Q: The target is the STAS domain-containing protein from Spartinivicinus. The sequences of target and starting antibody Fv come first, with each chain, HC and LC, numbered sequentially from its own first residue.
Target sequence: MPLLTYNHLNARVFKAPPSIDSSTIHRLGKDITDSAADVVLDCRFTDYIDVTGFRWLMNIQEKQQYKGKDMALVNVTGDFLRLLSVLHANHLLQIYDDIESYITHKEYS
Starting design, HC then LC: VH: EVQLQQSGAELVRPGALVKLSCKASGFDIIDYAIHWVKQRPEQGLEWIGWITPANGKTIYDPRFRGKASITADTSSNTAYLQLSSLTSEDAAVYYCATIDYDGIQITWYWGQGTTLTVSA VL: DIQMTQSPSSLFASLGGKVTITCKASQDVIILLAWFQHKPGKGPRLLIHYTDLLAPGIPSRFSGSGSGRDYSFSISNLEPEDIATYYCLQNRGGHTFGGGTKLEIK

Predicted starting complex, target first:
């Protein structure tokens, strides 16, 4: 799993699979759930999520909040953003255009 | 074994202040949130708020702002609930809780509860 | 601020029977709805989270359903151990319990 560390941010960037569902979430595994850094999911190739994938994202976000850390999604495509909007998940998850937008937001927050 | 051990029963006077404790064993509270819940027989359960000990951030239900103060001491692995300006409405059983997610399952752990009695 | 209206406040049922409890939210809680069992002298016990996902060790005679603002919880094949008070909890915005349902079994 790829890891990116920025000196003023401790974030791990993970590539999200094309589908976030029961068949794929276990491959992302404990590295995400046990991350000591902020979690950023790069969703540039993601175009599907089901209710199991949604629950998994919500569980990770909550666990990160308990540790005082963030979870965010970046590079969310139009098709994936539309699907998140149908699930109303776009109001529950932190979504940025790209990693640079995420970094900028964290620096001015 | 994960456990939350709460302090013993309290009997206090109206207008006083009380501080309840919740000591964790089997895990470090710095990695979790500690929640507090109020239970009264006729009013049921009410969520008070929680603390993230890693950064000290607290979240309170609006009904408990100004009443409750949640703190944590990671060196003693203990969270605290302070209640001020006590009235008969504060007489209740108070629970602390924490939530673990191992990537597969969510598990809730509860303290045994602390009974608070407020008497003239 | 999200309010939860739980009904009924109490009910009686027969062993082996089925009961259904409902919760209505003041706003869409986007399936972020859990059900707890509470017995005197113990902390609450999680039965169901995310509307319909059974917690570890909870038997399948417990079930949940719903979406949006409207949620239901059922117990089938009632057993004496099911005598308790049941609560819904939303966690979309803050944490809000429903008013509770006291279950008696004859």
């Amino acid at each position: 799993m790829p890891l990116l560390t920025y000196n003023h941010l401790n974030a791990r960037v993970f590539k999200a699979p094309p589908s976030i569902d029961s068949s794929t979430i276990h491959r992302l595994g404990k590295d995400i759930t046990d991350s000591a850094a902020d979690v950023v999911l790069d969703c540039r190739f993601t175009d599907y999520i089901d209710v199991t994938g949604f629950r998994w994202l919500m569980n990770i976000q909550e666990k990160q909040q308990y540790k005082g850390k963030d979870m965010a999604l970046v590079n969310v495509t139009g098709d994936f953003l539309r699907l998140l909007s149908v699930l109303h998940a776009n109001h529950l998850l932190q979504i940025y255009d790209d990693i640079e937008s995420y970094i900028t937001h964290k620096e001015y927050s | 074994e994960v456990q939350l051990q709460q302090s013993g029963a309290e009997l206090v006077r109206p207008g006083a202040l009380v501080k309840l404790s919740c000591k964790a064993s089997g895990f470090d509270i710095i990695d979790y949130a500690i929640h507090w819940v109020k239970q009264r027989p006729e009013q049921g359960l009410e969520w008070i708020g929680w603390i993230t000990p890693a950064n000290g951030k607290t979240i309170y239900d609006p009904r408990f702002r100004g009443k409750a103060s949640i703190t944590a001491d990671t060196s003693s692995n203990t969270a605290y609930l302070q209640l001020s300006s006590l009235t008969s409405e504060d007489a209740a059983v108070y629970y602390c809780a924490t939530i673990d997610y191992d990537g597969i399952q969510i598990t809730w752990y509860w303290g045994q509860g602390t009974t608070l009695t407020v008497s003239a | 601020d999200i309010q939860m209206t739980q009904s009924p406040s109490s009910l009686f049922a027969s062993l082996g029977g089925k009961v259904t409890i409902t919760c209505k939210a003041s706003q869409d809680v986007i399936i972020l709805l859990a059900w707890f069992q509470h017995k005197p002298g113990k902390g609450p016990r999680l039965l169901i989270h995310y509307t319909d996902l059974l917690a570890p060790g909870i038997p399948s005679r417990f079930s949940g359903s719903g979406s949006g603002r409207d949620y239901s919880f059922s117990i089938s094949n009632l057993e004496p151990e099911d005598i308790a008070t049941y609560y819904c909890l939303q966690n979309r915005g803050g944490h809000t319990f429903g008013g509770g349902t006291k279950l008696e079994i004859k």
Structures and verdicts alike come from computation here, not from laboratory measurement. Round 1 makes two replacements in that starting design, the first template: A33S in CDR-H1 of HC and L32F in CDR-L1 of LC. What happens?

A: The pair comes out behind in the prediction, so the template stays unchanged. HC A33 rests against the target's Y66, and S33 still does. LC L32 sits against the target's L92, and the larger F32 reaches the target's M58 as well. HC Y101 also shifts, giving up a backbone hydrogen bond to the target's K63 and gaining one to E62. More contact does not mean a better score here, and the contacts do not show which replacement does the harm.

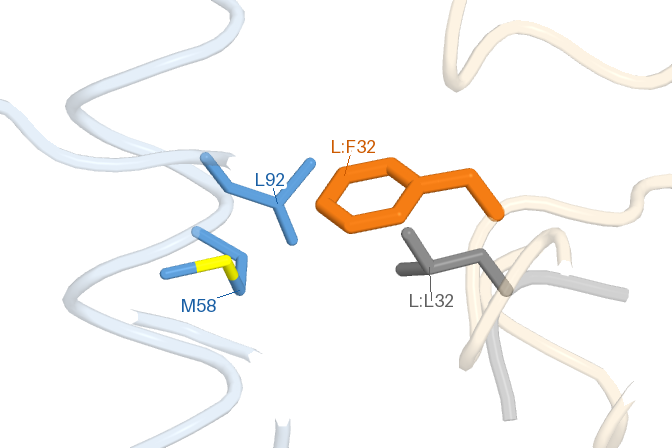
LC L32F beside the target's M58 and L92, with the old side chain in gray, the new one in orange and the target's residues in blue. Throughout, dashed lines are the polar contacts of just the one model drawn; the text counts only contacts that most of the models share.

Q: Round 2 changes one residue in CDR-H3 of HC, I106Q, swapping a greasy side chain for a polar one of similar length. Does the template change?

A: No, the predicted binding is about level with the template's, which is kept. I106 lies against the target's N59, while Q106 makes only slight contact with N59 and E62. Nearby, HC Y101 gains a hydrogen bond to the target's E62 but loses its backbone bond to K63, and HC I99 loses its contact with Y66. These gains and losses may roughly cancel.

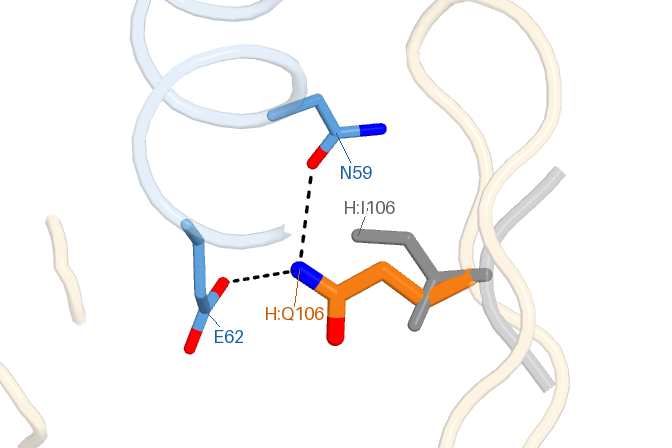
HC I106Q beside the target's N59 and E62.

Q: Round 3 goes back to LC with L32Q in CDR-L1 and R92K in CDR-L3. One puts an amide where leucine was; the other keeps the positive charge. How does the pair fare?

A: It is a far poorer predicted binder, and the template stands. L32 has a firm contact with the target's L92, whereas Q32 only grazes L92 and M58. K92 actually sits more closely against L92 than R92 does. A likely reason is that polar glutamine suits this greasy patch badly, though the two replacements are not separated.

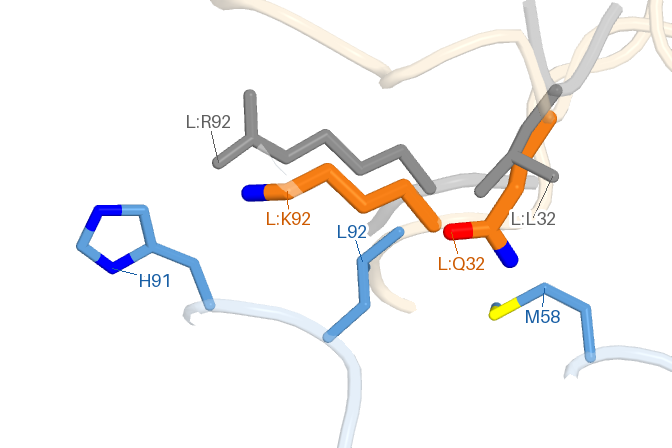
LC L32Q and R92K beside the target's M58, H91 and L92.

Q: Round 4 is H35I in CDR-H1 of HC. H35 rests against the target's Y66. Can isoleucine take its place?

A: The replacement is predicted to impair binding badly, so H35 remains in the template. The model no longer settles on a reliable placement, which leaves no new contacts to compare. Isoleucine lacks histidine's aromatic ring and its polar nitrogens, and Y66 may be a poorer partner without them.

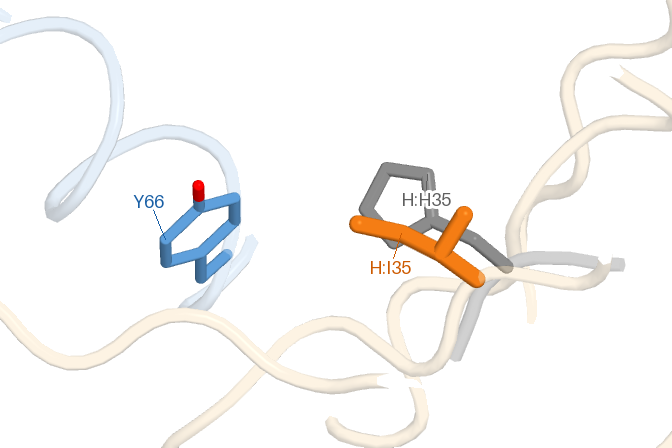
HC H35I beside the target's Y66.

Q: Round 5 returns to LC position 32, this time with L32P alone. Proline is still nonpolar. Is that enough?

A: Apparently not: L32P is expected to hurt binding severely, and the template keeps its leucine. The complex cannot be modelled with confidence, so the fate of the contact with the target's L92 is unknown. Proline is smaller than leucine and restricts the backbone, which may disturb the CDR-L1 loop.

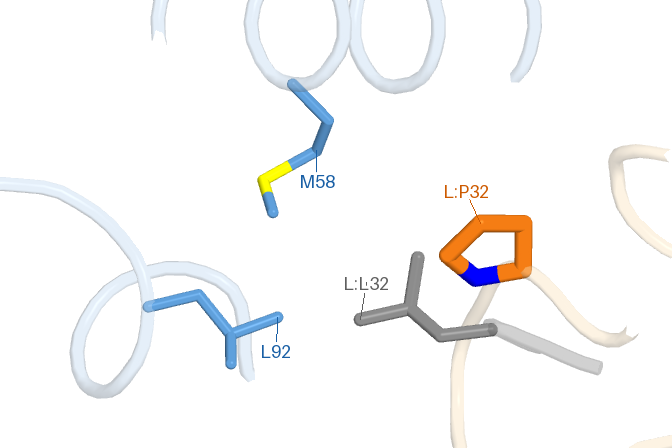
LC L32P, laid onto the earlier design's pose, beside the target's M58 and L92.

Q: Round 6 combines I106T in CDR-H3 of HC with I30Q in CDR-L1 of LC. Both trade isoleucine for something polar. What is the verdict?

A: The combination is predicted to destabilize the complex strongly, and neither replacement is carried forward. In the template, HC I106 meets the target's N59, while LC I30 lies against H88 and L92. The variant has no dependable pose. Putting a polar side chain beside L92 is a plausible problem, but this round cannot divide the blame.

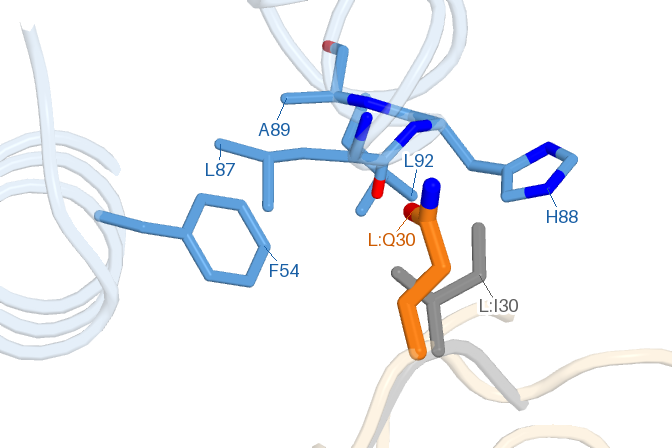
LC I30Q, laid onto the earlier design's pose, beside the target's F54, L87, H88, A89 and L92.

Q: Round 7 is another pair: T52L in CDR-H2 of HC and Y50I in CDR-L2 of LC. T52 touches the target's K67, and Y50 touches R55, M58 and N59. What does the prediction say?

A: The double variant falls far behind, leaving the template as it was. Its interface cannot be placed reliably. LC Y50 also has a hydrogen bond to the target's N59, which isoleucine's side chain cannot make, so that loss may contribute. The part played by T52L remains open.

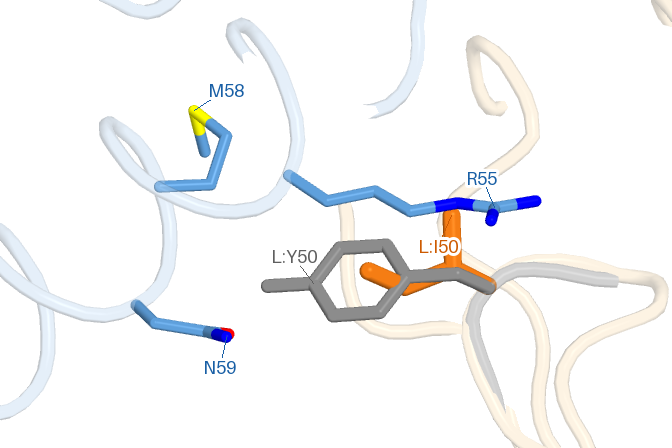
LC Y50I, laid onto the earlier design's pose, beside the target's R55, M58 and N59.

Q: Round 8 is Y32E in CDR-H1 of HC. Y32 makes only light contact with the target's Y66. Does it matter if an acid replaces it?

A: It matters a great deal in the prediction: Y32E is a much poorer predicted binder, and Y32 stays. With no trustworthy pose, the contacts cannot explain the size of the drop. One possible reason is that a charged side chain is a poor neighbor for the aromatic Y66.

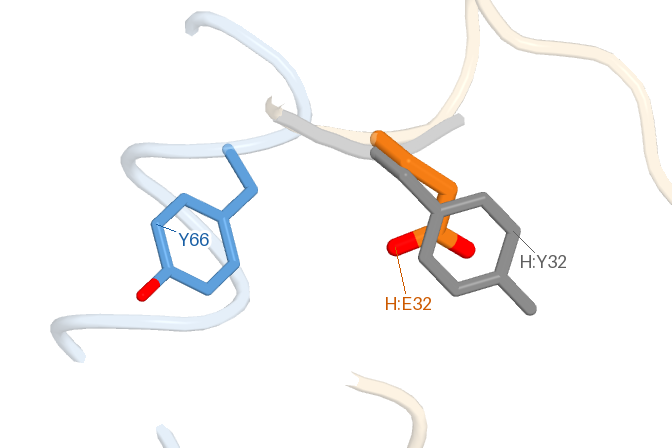
HC Y32E, laid onto the earlier design's pose, beside the target's Y66.

Q: Round 9 pairs D31Y in CDR-H1 of HC with I31M in CDR-L1 of LC. D31 lightly touches the target's Y66 and K67, and LC I31 sits against F54. Where does this leave the template?

A: Unchanged, because the pair is predicted to impair binding heavily. The modelled complex is too uncertain to show what becomes of either contact. D31Y removes a negative charge near the positively charged K67, which may hurt, but I31M could equally be responsible.

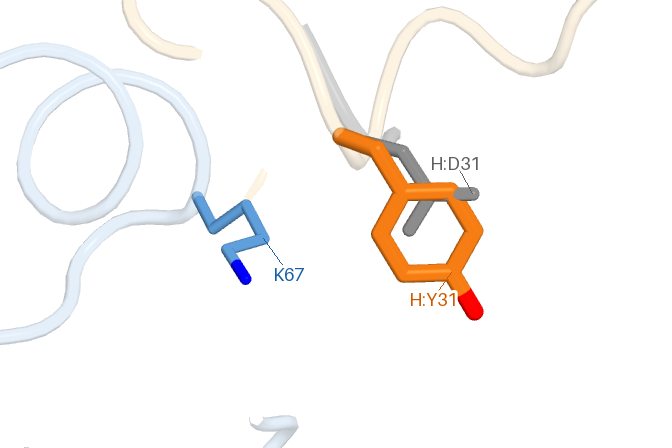
HC D31Y, laid onto the earlier design's pose, beside the target's K67.

Q: Round 10 tests LC position 30 on its own, with I30G in CDR-L1. What does stripping away the side chain do?

A: I30G is predicted to destabilize the complex strongly, and I30 is retained. Again there is no well-defined pose. Glycine has no side chain to fill the space beside the target's H88 and L92, a likely reason for the loss. Since this replacement stands alone, it shows that the prediction is sensitive to this position.

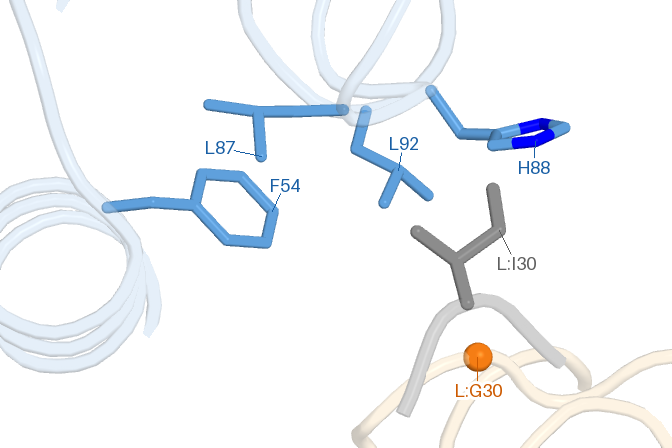
LC I30G beside the target's F54, L87, H88 and L92.

Q: Round 11 comes back to HC position 52 in CDR-H2 with T52V alone. Valine is close to threonine in size but has no hydroxyl. Does that register?

A: Yes, T52V comes out ahead, and it becomes part of a new template. T52 touches the target's K67; V52 sits against Y66 instead. Around it, HC W50 gains contact with the target's Q65, and HC A54 takes up contact with K67. Nonpolar valine probably suits the aromatic ring better than threonine does.

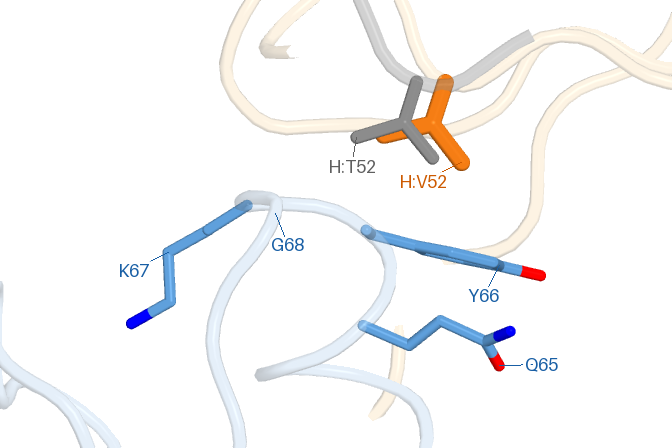
HC T52V beside the target's Q65, Y66, K67 and G68.

Q: Round 12 builds on that template with two replacements in CDR-H3 of HC, Y101F and I106Q. The first removes a hydroxyl; the second has been seen before, in the starting design. What now?

A: Together they are predicted to improve binding, and both enter the template. Y101 contacts the target's N59 and K63, while F101 contacts those two plus E62 and Y66. Position 106 touches N59 only lightly before and after. HC Y32 also gains a firmer contact with Y66. Because I106Q alone is roughly neutral in round 2, Y101F may bring most of the gain, but the template has changed since then and the pair is not separated.

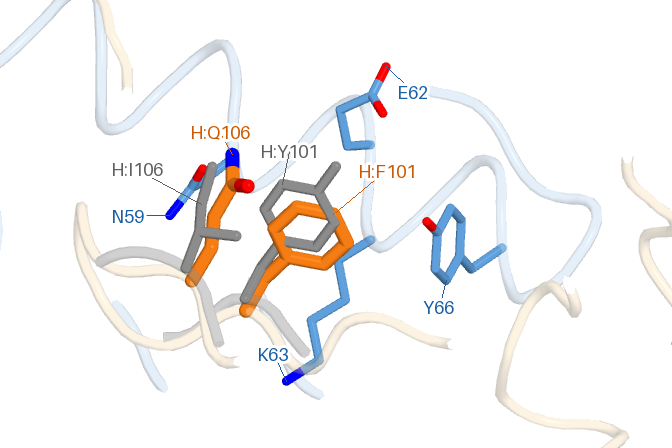
HC Y101F and I106Q beside the target's N59, E62, K63 and Y66.

Q: Round 13 is T51I in CDR-L2 of LC. Residue 51 has no lasting contact with the target. Can it still have an effect?

A: It is a better predicted binder, so I51 joins the template. The new side chain does not touch the target steadily either. The one recorded gain is at LC I31, which now also contacts the target's R55. Any effect of I51 would have to be indirect, and the contacts do not really explain it.

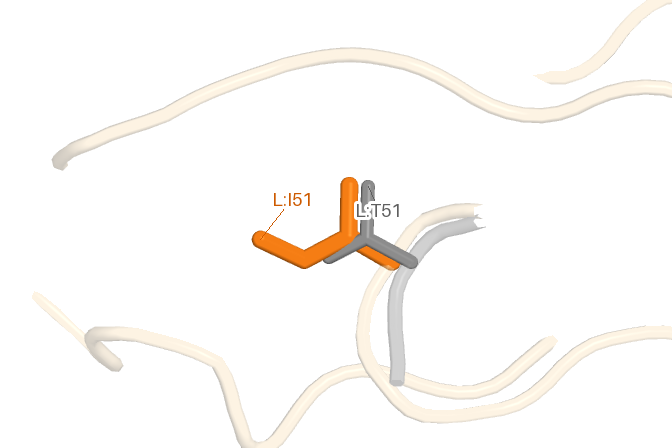
LC T51I, with no target residue close enough to be drawn.

Q: Round 14 revisits HC position 31 in CDR-H1 with D31P by itself. How does proline compare with the acid?

A: The two are about equal in predicted binding, and the template keeps D31. P31 rests more firmly against the target's K67 than D31 does, but it gives up the negative charge near that lysine. The gain and the loss may offset each other.

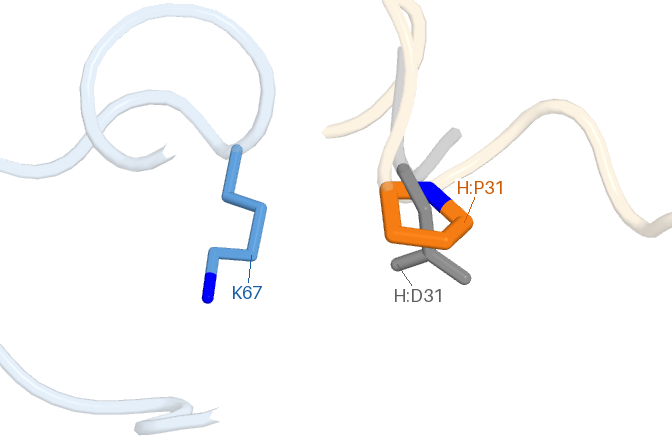
HC D31P beside the target's K67.

Q: Round 15 is G103E in CDR-H3 of HC. The backbone of G103 makes a hydrogen bond to the target's N59. What does a long acidic side chain add?

A: Nothing that shifts the prediction: the outcome is about the same, and G103 stays. The backbone bond to N59 survives, and E103 gains contact with the target's H26. That extra contact appears to be worth little.

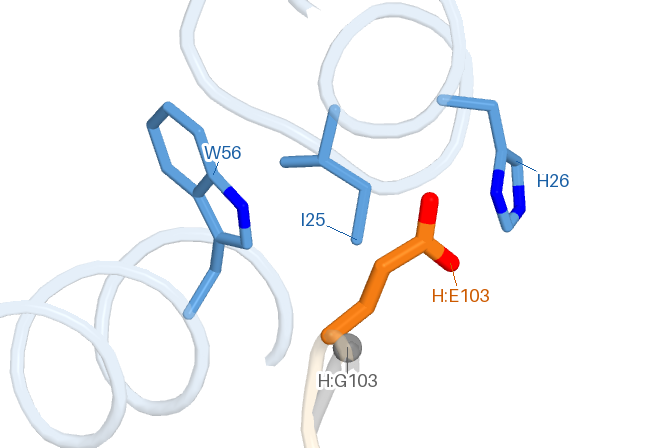
HC G103E beside the target's I25, H26 and W56.

Q: Which design is the overall best, and how far has it moved from the start?

A: It is the template from round 13, carrying T52V, Y101F and I106Q in HC and T51I in LC. It is predicted to bind far better than the starting design, with a confidently modelled interface.
Final design, HC then LC: VH: EVQLQQSGAELVRPGALVKLSCKASGFDIIDYAIHWVKQRPEQGLEWIGWIVPANGKTIYDPRFRGKASITADTSSNTAYLQLSSLTSEDAAVYYCATIDFDGIQQTWYWGQGTTLTVSA VL: DIQMTQSPSSLFASLGGKVTITCKASQDVIILLAWFQHKPGKGPRLLIHYIDLLAPGIPSRFSGSGSGRDYSFSISNLEPEDIATYYCLQNRGGHTFGGGTKLEIK

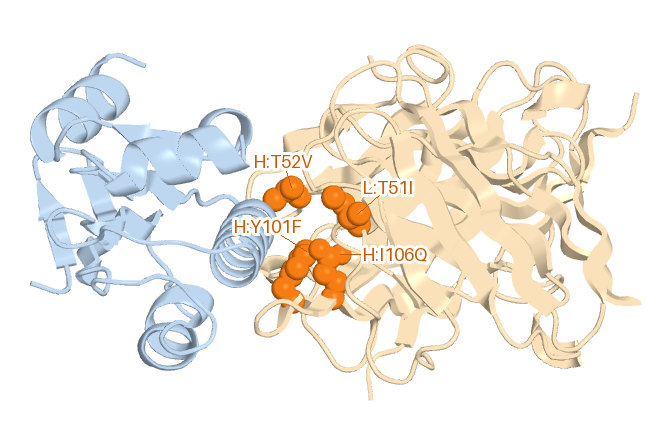
The whole final complex, with the target in pale blue, the binder in pale orange and the side chains that differ from the start shown as orange spheres.

Q: What does this target want from a binder?

A: The predictions favor two greasy, partly aromatic surfaces with a few polar anchors. On HC, the center is the target's Y66, which in the final model meets Y32, A33, H35, W50, V52, I99 and F101. Position 52 favors small, nonpolar valine over threonine; leucine fails there only alongside another replacement. Position 101 seems to favor phenylalanine, with the doubt that I106Q came with it. Positions 32 and 35 favor their original tyrosine and histidine, and acid at 32 or isoleucine at 35 is best avoided.

On LC, I30 and L32 cover the target's L92, with H88 and M58 close by. Position 30 needs a bulky greasy side chain: glycine fails alone, and glutamine fails in a pair. Position 32 favors leucine; proline fails alone, while glutamine and phenylalanine fall behind in pairs. Y50 is worth keeping for its contacts with R55, M58 and N59, though its only replacement was tested in a pair. D52 forms a salt bridge with the target's R55, but no round varies it.

HC positions 31, 103 and 106 tolerate some single replacements. Contact count alone is a poor guide: added contacts at HC 31 and 103 bring no predicted gain, while LC T51I helps without touching the target steadily.